The target was a putative L-fuculose phosphate aldolase from Streptomyces.

Target sequence: MSGPRPSKEFPLHTAFYQRDAEARAVVHLHSRQATGASCLEPWSDKSALPPLTPYFVMRVGQTPLLPYAPPGDREQAERMRALPFPFRAALLQNHGPVVTGTSVRAAVETVVELEETAALLLALGSSAARLLTAEEARELARRYESPWGD

Starting minibinder sequence: GEERREEIVVVVIRVDDKEDRFEEDDDGRDLGFTIEIRTADGIRFPLRIHVRNDENAVVDIVEALKRLLRRFGLAASVYALLYVRRVLRDLRRR

This is the structural model for those sequences.
Amino acid sequence: MSGPRPSKEFPLHTAFYQRDAEARAVVHLHSRQATGASCLEPWSDKSALPPLTPYFVMRVGQTPLLPYAPPGDREQAERMRALPFPFRAALLQNHGPVVTGTSVRAAVETVVELEETAALLLALGSSAARLLTAEEARELARRYESPWGD
Amino acid sequence: GEERREEIVVVVIRVDDKEDRFEEDDDGRDLGFTIEIRTADGIRFPLRIHVRNDENAVVDIVEALKRLLRRFGLAASVYALLYVRRVLRDLRRR
Repeated sequence: MSGPRPSKEFPLHTAFYQRDAEARAVVHLHSRQATGASCLEPWSDKSALPPLTPYFVMRVGQTPLLPYAPPGDREQAERMRALPFPFRAALLQNHGPVVTGTSVRAAVETVVELEETAALLLALGSSAARLLTAEEARELARRYESPWGD
Repeated sequence: GEERREEIVVVVIRVDDKEDRFEEDDDGRDLGFTIEIRTADGIRFPLRIHVRNDENAVVDIVEALKRLLRRFGLAASVYALLYVRRVLRDLRRR
């Protein structure tokens, strides 16, 4: 195996910490459903996943899709850092999720909910689905202080 | 249920070096590591965690790992979890 030789660390954690002074943990894994969702066209420019459930909006929030980057790429973290909207989770295209939280526990709960939402999206496939409206999502995000919108 | 779960047979822990963390104003207690979990049927489940300085980081990481394993249908023996706890505690001390 000639794995990529990251002579440096995992810079996405640094990018999250630079974006959010309250961030204390970053978790990344290749969870199956979220990785599958990362292979689809994103729902919007701010979120790969649509607001299918109130729990996605409340517990995860908008989840940008970061364009594919090969192993060893150094620019992906800067692209994430520079995004001009709030988020606590992102999908790495064709790879999987990366999530931040105020604790490891919070980050893990977020990544678990992200996986549930991705599973629902994939199970629906091309079926027509009623999404939360923009107003419904904004109200939930405001009430639960989750990232949605600008 | 009582559905068969994939058992974890190998746990590999790699600690990310903090070589650029000699500076005095660093929180000094960041833990970055990769845990690779492999099952008897060869499924690999790499997990990367970075945690900023926290006195309870080891406990929080072990609990988070249990949560993730449960969610993803991976069974971990008590010995595997105790091994992770011991390794992380040893690495935190130096």

All the structures and binding outcomes described here came from computational prediction, and none was measured.

The first mutant combined two edits to the binder, Arg48Glu and Leu68Ala. Arg48, on the binder's second strand, lay against the target's Phe10 and made a main-chain hydrogen bond with its His28. Leu68, on the first helix, rested on the target's Val108. The pair came out far behind the starting design in the prediction, and no reliable binding arrangement emerged. Alanine may have left a hollow between hydrophobic surfaces, or the glutamate may have been unwelcome near the target's Glu9, but the two effects could not be separated. The starting design remained the incumbent, the design to beat.

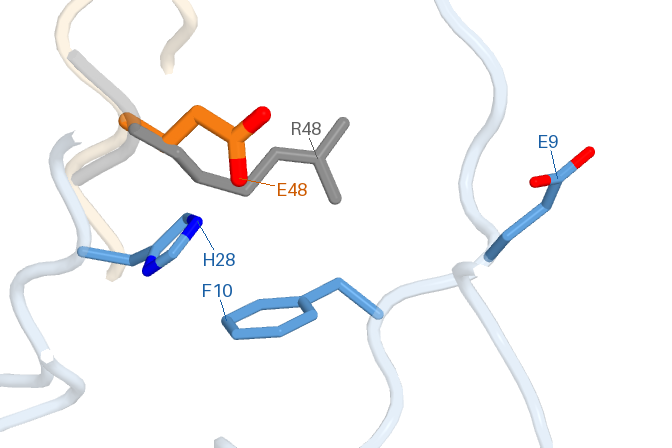
Arg48Glu beside the target's Glu9, Phe10 and His28, with the old side chain in gray, the new one in orange and target residues in blue. Only one of the repeated predictions is pictured each time, with dashes for its possible hydrogen bonds; a bond that most other predictions lack is treated as absent in the text.

Phe72Trp enlarged an aromatic residue on the binder's helix that touched the target's Leu29, Ser31 and Glu115. Predicted binding was essentially unchanged, and the edit was not kept. Tryptophan held on to Leu29 but lost the other partners, while the binder's Arg67 came away from the target's Val108. The site apparently tolerated a larger ring without making use of it.

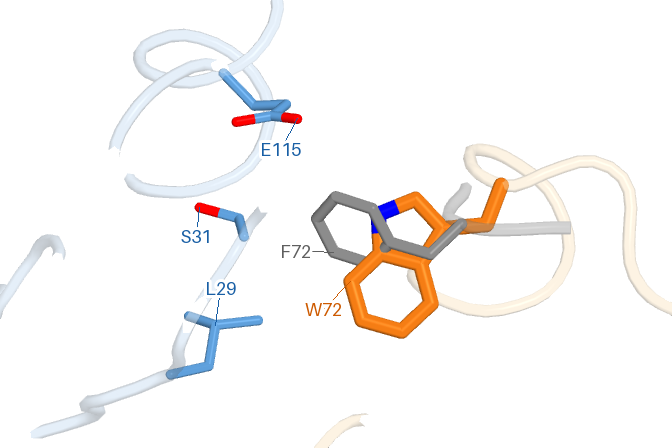
Phe72Trp with the target's Leu29, Ser31 and Glu115.

Ala64Met lengthened a small helix residue that sat against the target's Val104 and Val108. This edit was expected to hurt binding and was dropped. Methionine kept both valines and reached the target's Arg105, and the binder's Arg71 gained contact with Glu116, although Arg67 lost Val108. The added contacts brought no benefit, perhaps because a longer side chain kept the helix from seating closely.

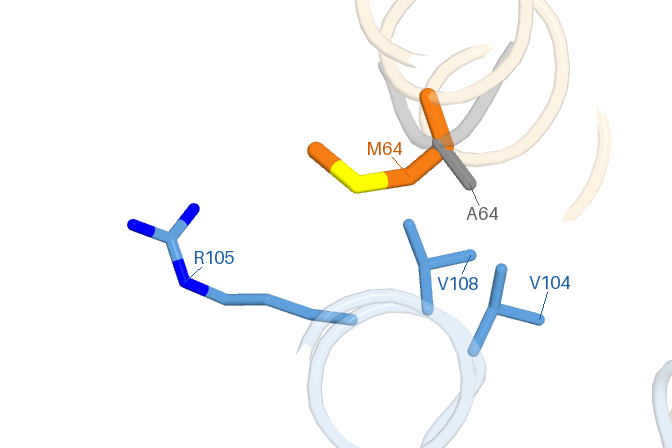
Ala64Met with the target's Val104, Arg105 and Val108.

Back on the binder's strand, Arg52Lys replaced a residue that lay against the target's Tyr17 and Arg24. It paired with Arg24 through the backbone, while also bringing two positive charges close together. The mutant came out level in the prediction, so arginine stayed. Lysine preserved the packing and the backbone bond without the close approach of like charges, which suggested that this repulsion had cost little.

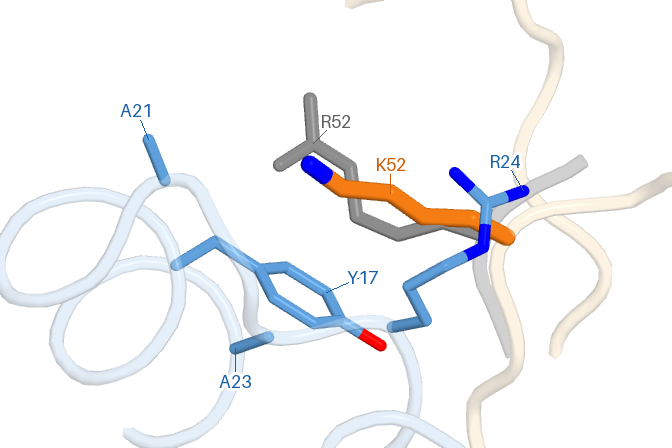
Arg52Lys with the target's Tyr17, Ala21, Ala23 and Arg24.

Glu19Lys and Arg48Pro were tried together. Glu19 sat in a binder loop with no lasting target contact, whereas Arg48 touched the target's Phe10 and paired with the His28 main chain. The combination was predicted to diminish binding severely and was discarded. The complex could not be modelled with confidence. Proline was the natural suspect, since it has no amide hydrogen to donate and fits poorly within a paired strand, though the loop's charge reversal could not be excluded.

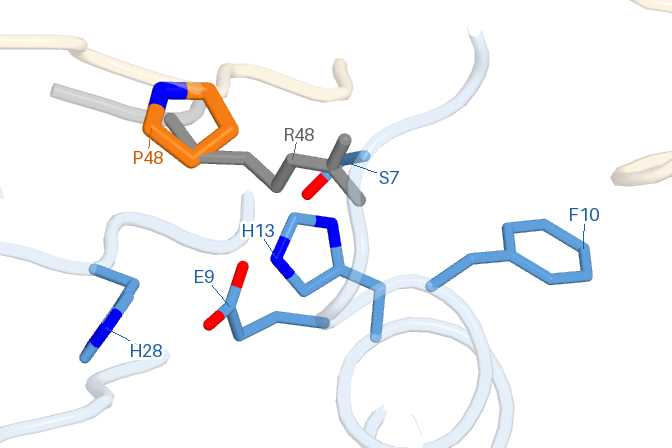
Arg48Pro with the target's Ser7, Glu9, Phe10, His13 and His28.

Arg67His altered a binder helix residue that stretched across the target's Val108, Glu109 and Val112 and formed a salt bridge with Glu109. In the prediction it neither helped nor hurt, and the incumbent stood. Histidine only grazed Val108 and Glu109, while the binder's Leu68 picked up the target's Leu29. Either that contact compensated, or the salt bridge had been worth less than its appearance suggested.

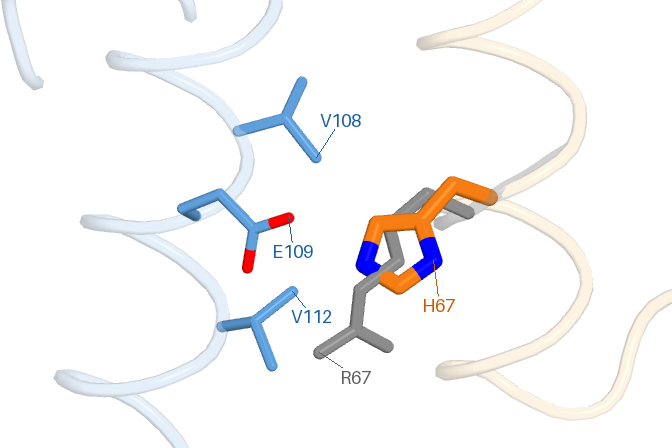
Arg67His with the target's Val108, Glu109 and Val112.

The next mutant paired Glu19Asn, in the binder loop that had no steady partner, with Arg67Asn, at the arginine that bridged to the target's Glu109 and lay over Val108 and Val112. Again the predicted binding held about steady, and neither edit was retained. The binder settled somewhat differently, with Asn19 brushing the target's Arg5 and Asn67 brushing Glu109. Together with the histidine result, this implied that the salt bridge was dispensable, as solvent-exposed ion pairs often are.

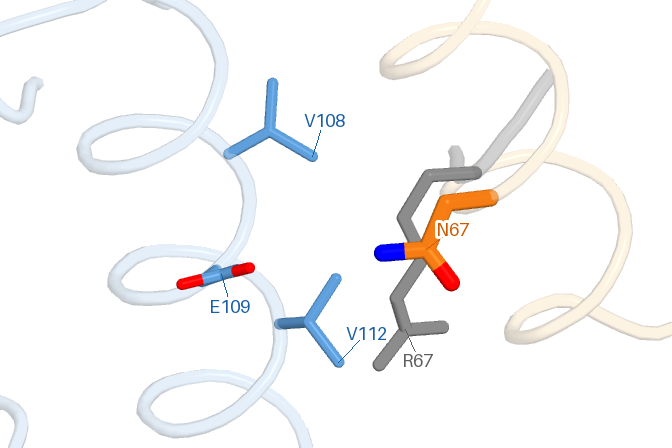
Arg67Asn with the target's Val108, Glu109 and Val112.

Ala64Leu put a branched hydrophobic side chain where the binder's alanine met the target's Val104 and Val108. It fell behind the incumbent in the prediction and was set aside. There was no trustworthy model from which to read new contacts. Leucine is chemically a good partner for valine and is comfortable in helices, so lack of room seemed the likelier problem.

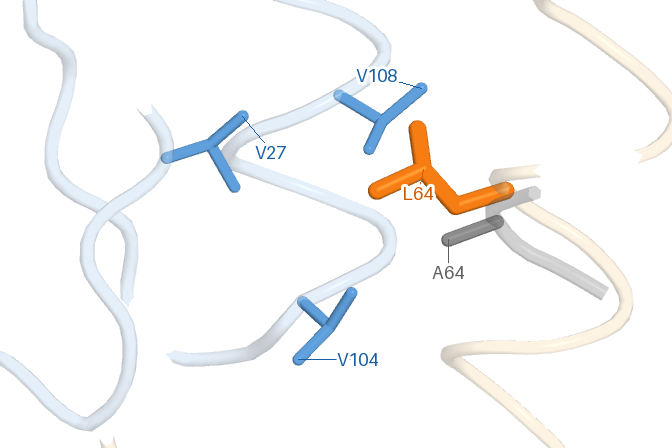
Ala64Leu laid onto the earlier design's pose, with the target's Val27, Val104 and Val108.

Ala64Ile tested a different shape at the same binder position, facing the target's Val104 and Val108. This too was expected to hurt, and alanine stayed. The binder's placement was again uncertain. Isoleucine branches right next to the backbone, which is somewhat awkward in a helix, but the property it shared with methionine and leucine was greater bulk than alanine.

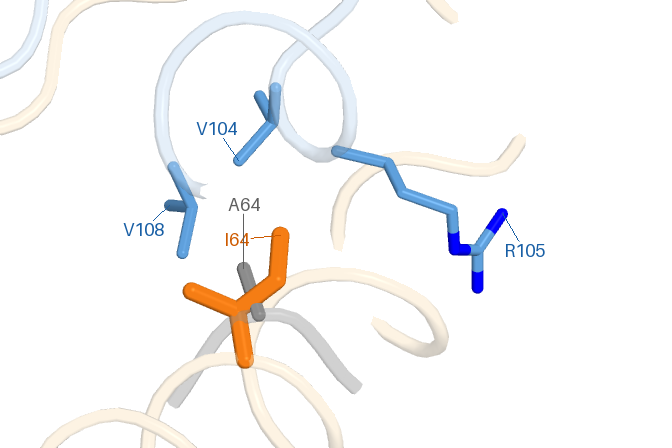
Ala64Ile with the target's Val104, Arg105 and Val108.

One turn along the binder's helix, Leu68Phe exchanged the leucine resting on the target's Val108 for an aromatic ring. The edit was predicted to diminish binding and was not adopted. Phenylalanine reached both Val108 and Leu29, but the binder moved: its Phe45 lost the target's Leu29, Pro46 lost His30, and Arg67 lost Val108. The ring seemed to have won its extra contact by levering its neighbors off the surface.

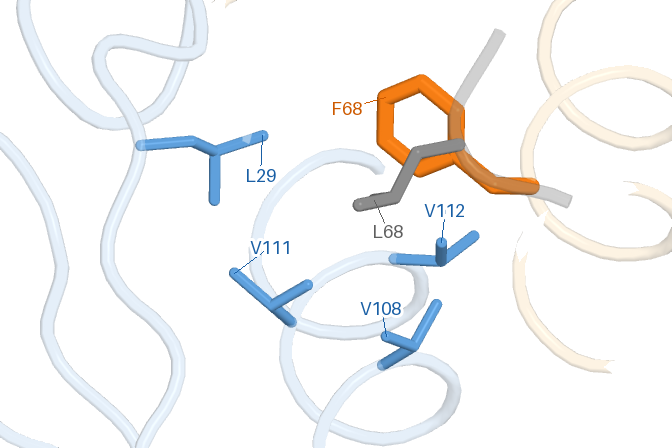
Leu68Phe with the target's Leu29, Val108, Val111 and Val112.

Ala64Phe placed the same ring at the binder's alanine next to the target's Val104 and Val108. The prediction put this mutant behind, leaving the incumbent in place. No dependable docked structure was obtained. Flexible, branched and aromatic replacements had now all fared worse than alanine, consistent with the helix passing too close to the target here to admit a large side chain.

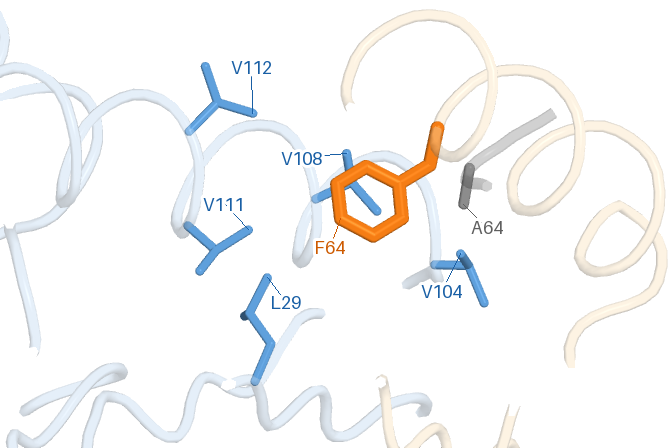
Ala64Phe with the target's Leu29, Val104, Val108, Val111 and Val112.

Arg48Ser shortened the binder strand residue that leaned on the target's Phe10 and paired with the His28 backbone. This mutant came out far ahead in the prediction and became the incumbent. Serine gave up Phe10, kept the His28 pairing and hydrogen-bonded to the target's His13. The binder's Pro46 also gained a main-chain bond with His30, although Ala64 lost touch with Val108. A small polar residue probably let the two strands close up more fully. The result also showed that the arginine itself had not been needed, so its loss alone was unlikely to explain the earlier glutamate and proline mutants.

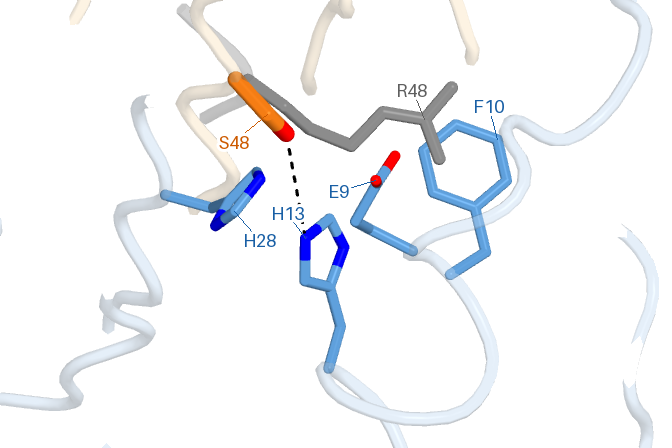
Arg48Ser with the target's Glu9, Phe10, His13 and His28.

With Ser48 carried forward, Asp60Phe changed a binder helix residue that made only glancing contact with the target's Val104. A large loss of binding was predicted, and the edit was rejected. Phenylalanine did settle against Val104, but the binder shifted and its Ala64 lost that same valine. The new hydrophobic contact therefore appeared to displace an existing one and disturb the seating of the helix.

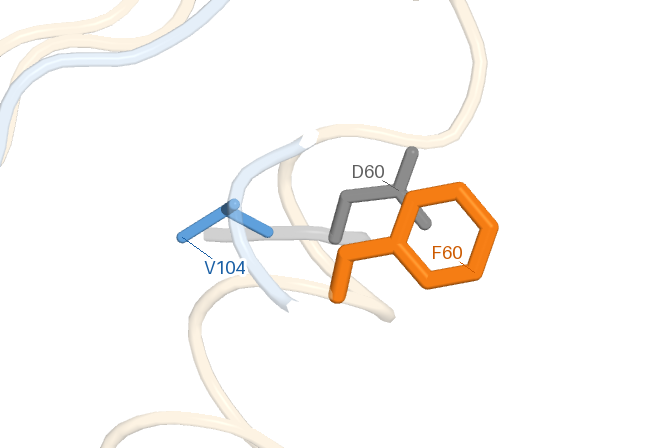
Asp60Phe with the target's Val104.

Asp60Glu kept the charge of that binder aspartate at the fringe of the target's Val104 and added just one methylene. It came out far behind in the prediction, so aspartate remained. Glutamate still only skimmed Val104, and the binder's Ser48 lost its hydrogen bond to the target's His13. These contacts did not readily explain so large an effect. Both replacements at position 60 were bigger than aspartate, so its short reach may have mattered.

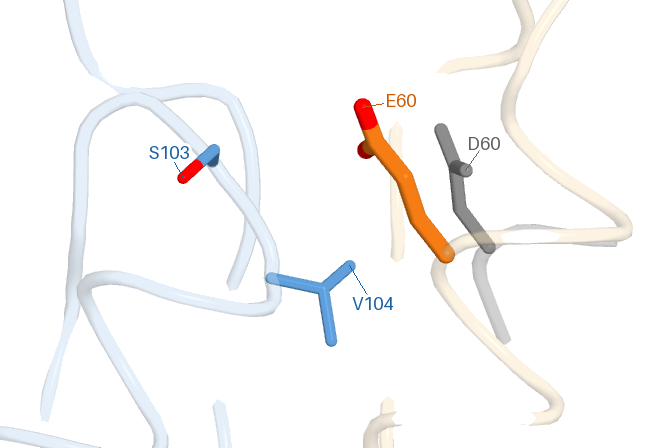
Asp60Glu with the target's Ser103 and Val104.

Val51Ile added a carbon to the binder strand residue that also rested on the target's Val104. The change was expected to hurt binding and went no further. Isoleucine kept the Val104 contact without finding another, and the bond from the binder's Ser48 to the target's His13 disappeared. Both residues suit strands, so the extra volume may simply have nudged the paired strand out of position.

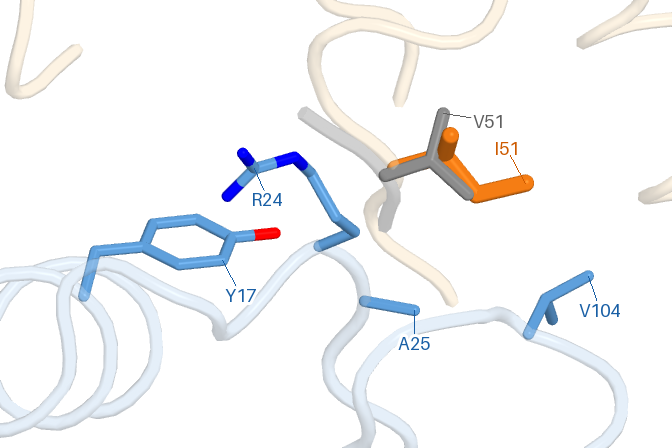
Val51Ile with the target's Tyr17, Arg24, Ala25 and Val104.

Asp25Arg and Ala64Ile were then introduced together. Asp25 lay in a binder loop with no consistent target partner, and Ala64 in this incumbent touched only the target's Val104. The pair was predicted to diminish binding sharply, and both edits were abandoned. No convincing complex was found. Isoleucine at 64 had already fared poorly in the starting design, making crowding a plausible cause, but the contribution of Arg25 remained unknown.

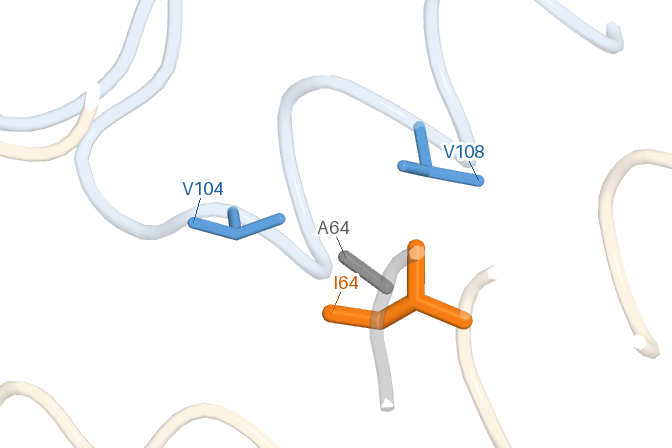
Ala64Ile with the target's Val104 and Val108.

Leu47Asn put a polar amide in place of the binder strand leucine that lay against the target's Leu29. In the prediction it trailed the incumbent, and it was not kept. Asparagine still touched Leu29 and added a hydrogen bond to the target's His30 backbone. The binder repositioned, and its Arg52 bonded to the backbone of the target's Ala23. The new bonds apparently did not repay the cost of setting a polar group against a hydrophobic side chain.

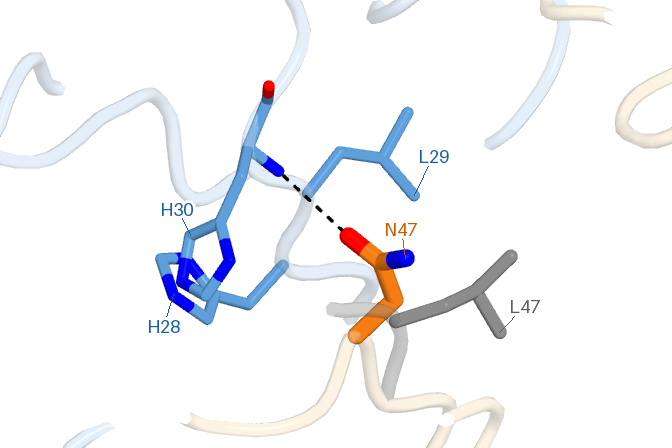
Leu47Asn with the target's His28, Leu29 and His30.

Leu47Val and Arg71His edited the binder's strand and helix at once. Leu47 rested on the target's Leu29, while Arg71 in this incumbent lay over Val112 and formed a salt bridge with Glu109. The combination was predicted to boost binding and became the incumbent. With the binder slightly rearranged or reoriented, Val47 kept Leu29, and His71 kept Val112 while touching and hydrogen-bonding to the target's Glu116. Valine is hydrophobic and favors strands, and histidine offered a compact partner for the acid, but neither edit was tested alone, so the gain could not be assigned. Ser48 lost its bond to the target's His13, suggesting that this bond was not essential.

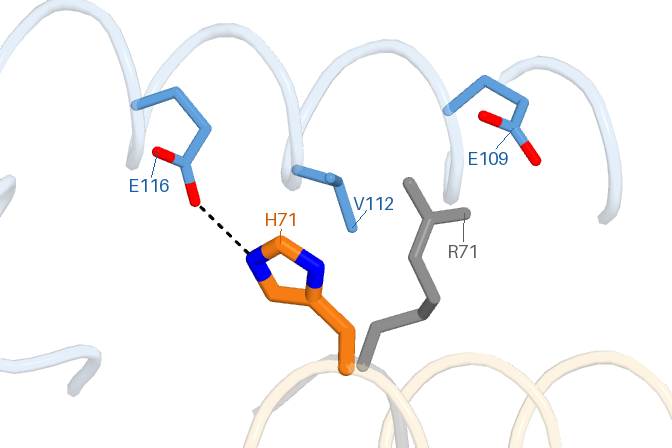
Arg71His with the target's Glu109, Val112 and Glu116.

That mutant was the best design of the run. It carried Leu47Val, Arg48Ser and Arg71His, had a confidently modelled interface, and came out far ahead of the starting design in the prediction.

Final minibinder sequence: GEERREEIVVVVIRVDDKEDRFEEDDDGRDLGFTIEIRTADGIRFPVSIHVRNDENAVVDIVEALKRLLRHFGLAASVYALLYVRRVLRDLRRR

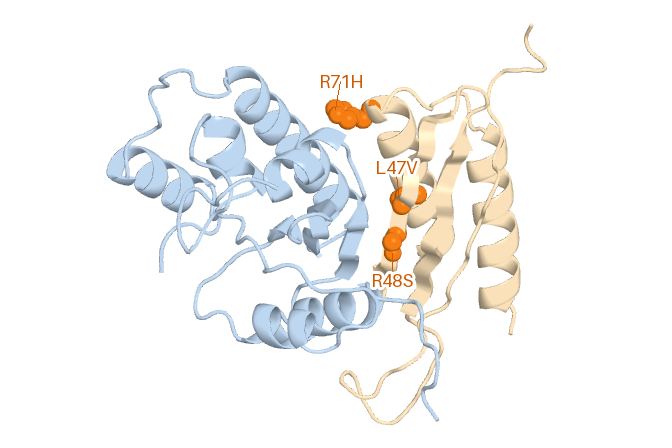
The whole final complex, with the target in pale blue, the binder in pale orange and the side chains that differ from the start as orange spheres.

Overall, the predictions favored a binder that paired a strand with the target's own, with binder residues 48, 50 and 52 making main-chain bonds to His28, Val26 and Arg24. Position 48 did best with a small, polar serine, and the mutants containing glutamate or proline there did badly, each alongside another edit. His50, which was never varied, lay against the target's His13 and Tyr17 and hydrogen-bonded to Tyr17. Position 52 accepted arginine or lysine.

Beside that pairing, the models favored closely fitted hydrophobic side chains. The binder's Phe45, Val47, Leu68 and Phe72 gathered around the target's Leu29, Ile49 met Val27, and Val51 and Ala64 met Val104, with Leu68 also covering Val108. Position 47 preferred a nonpolar residue, and position 72 tolerated either phenylalanine or tryptophan. Toward the target's Glu109 and Glu116, salt bridges looked optional: position 67 accepted histidine or asparagine, and histidine at 71 belonged to the best combination.

What the predictions most consistently disfavored was added bulk facing the target's Val104 and Val108. Binder positions 51, 60, 64 and 68 were best left as valine, aspartate, alanine and leucine, even when a larger residue made new contacts of its own.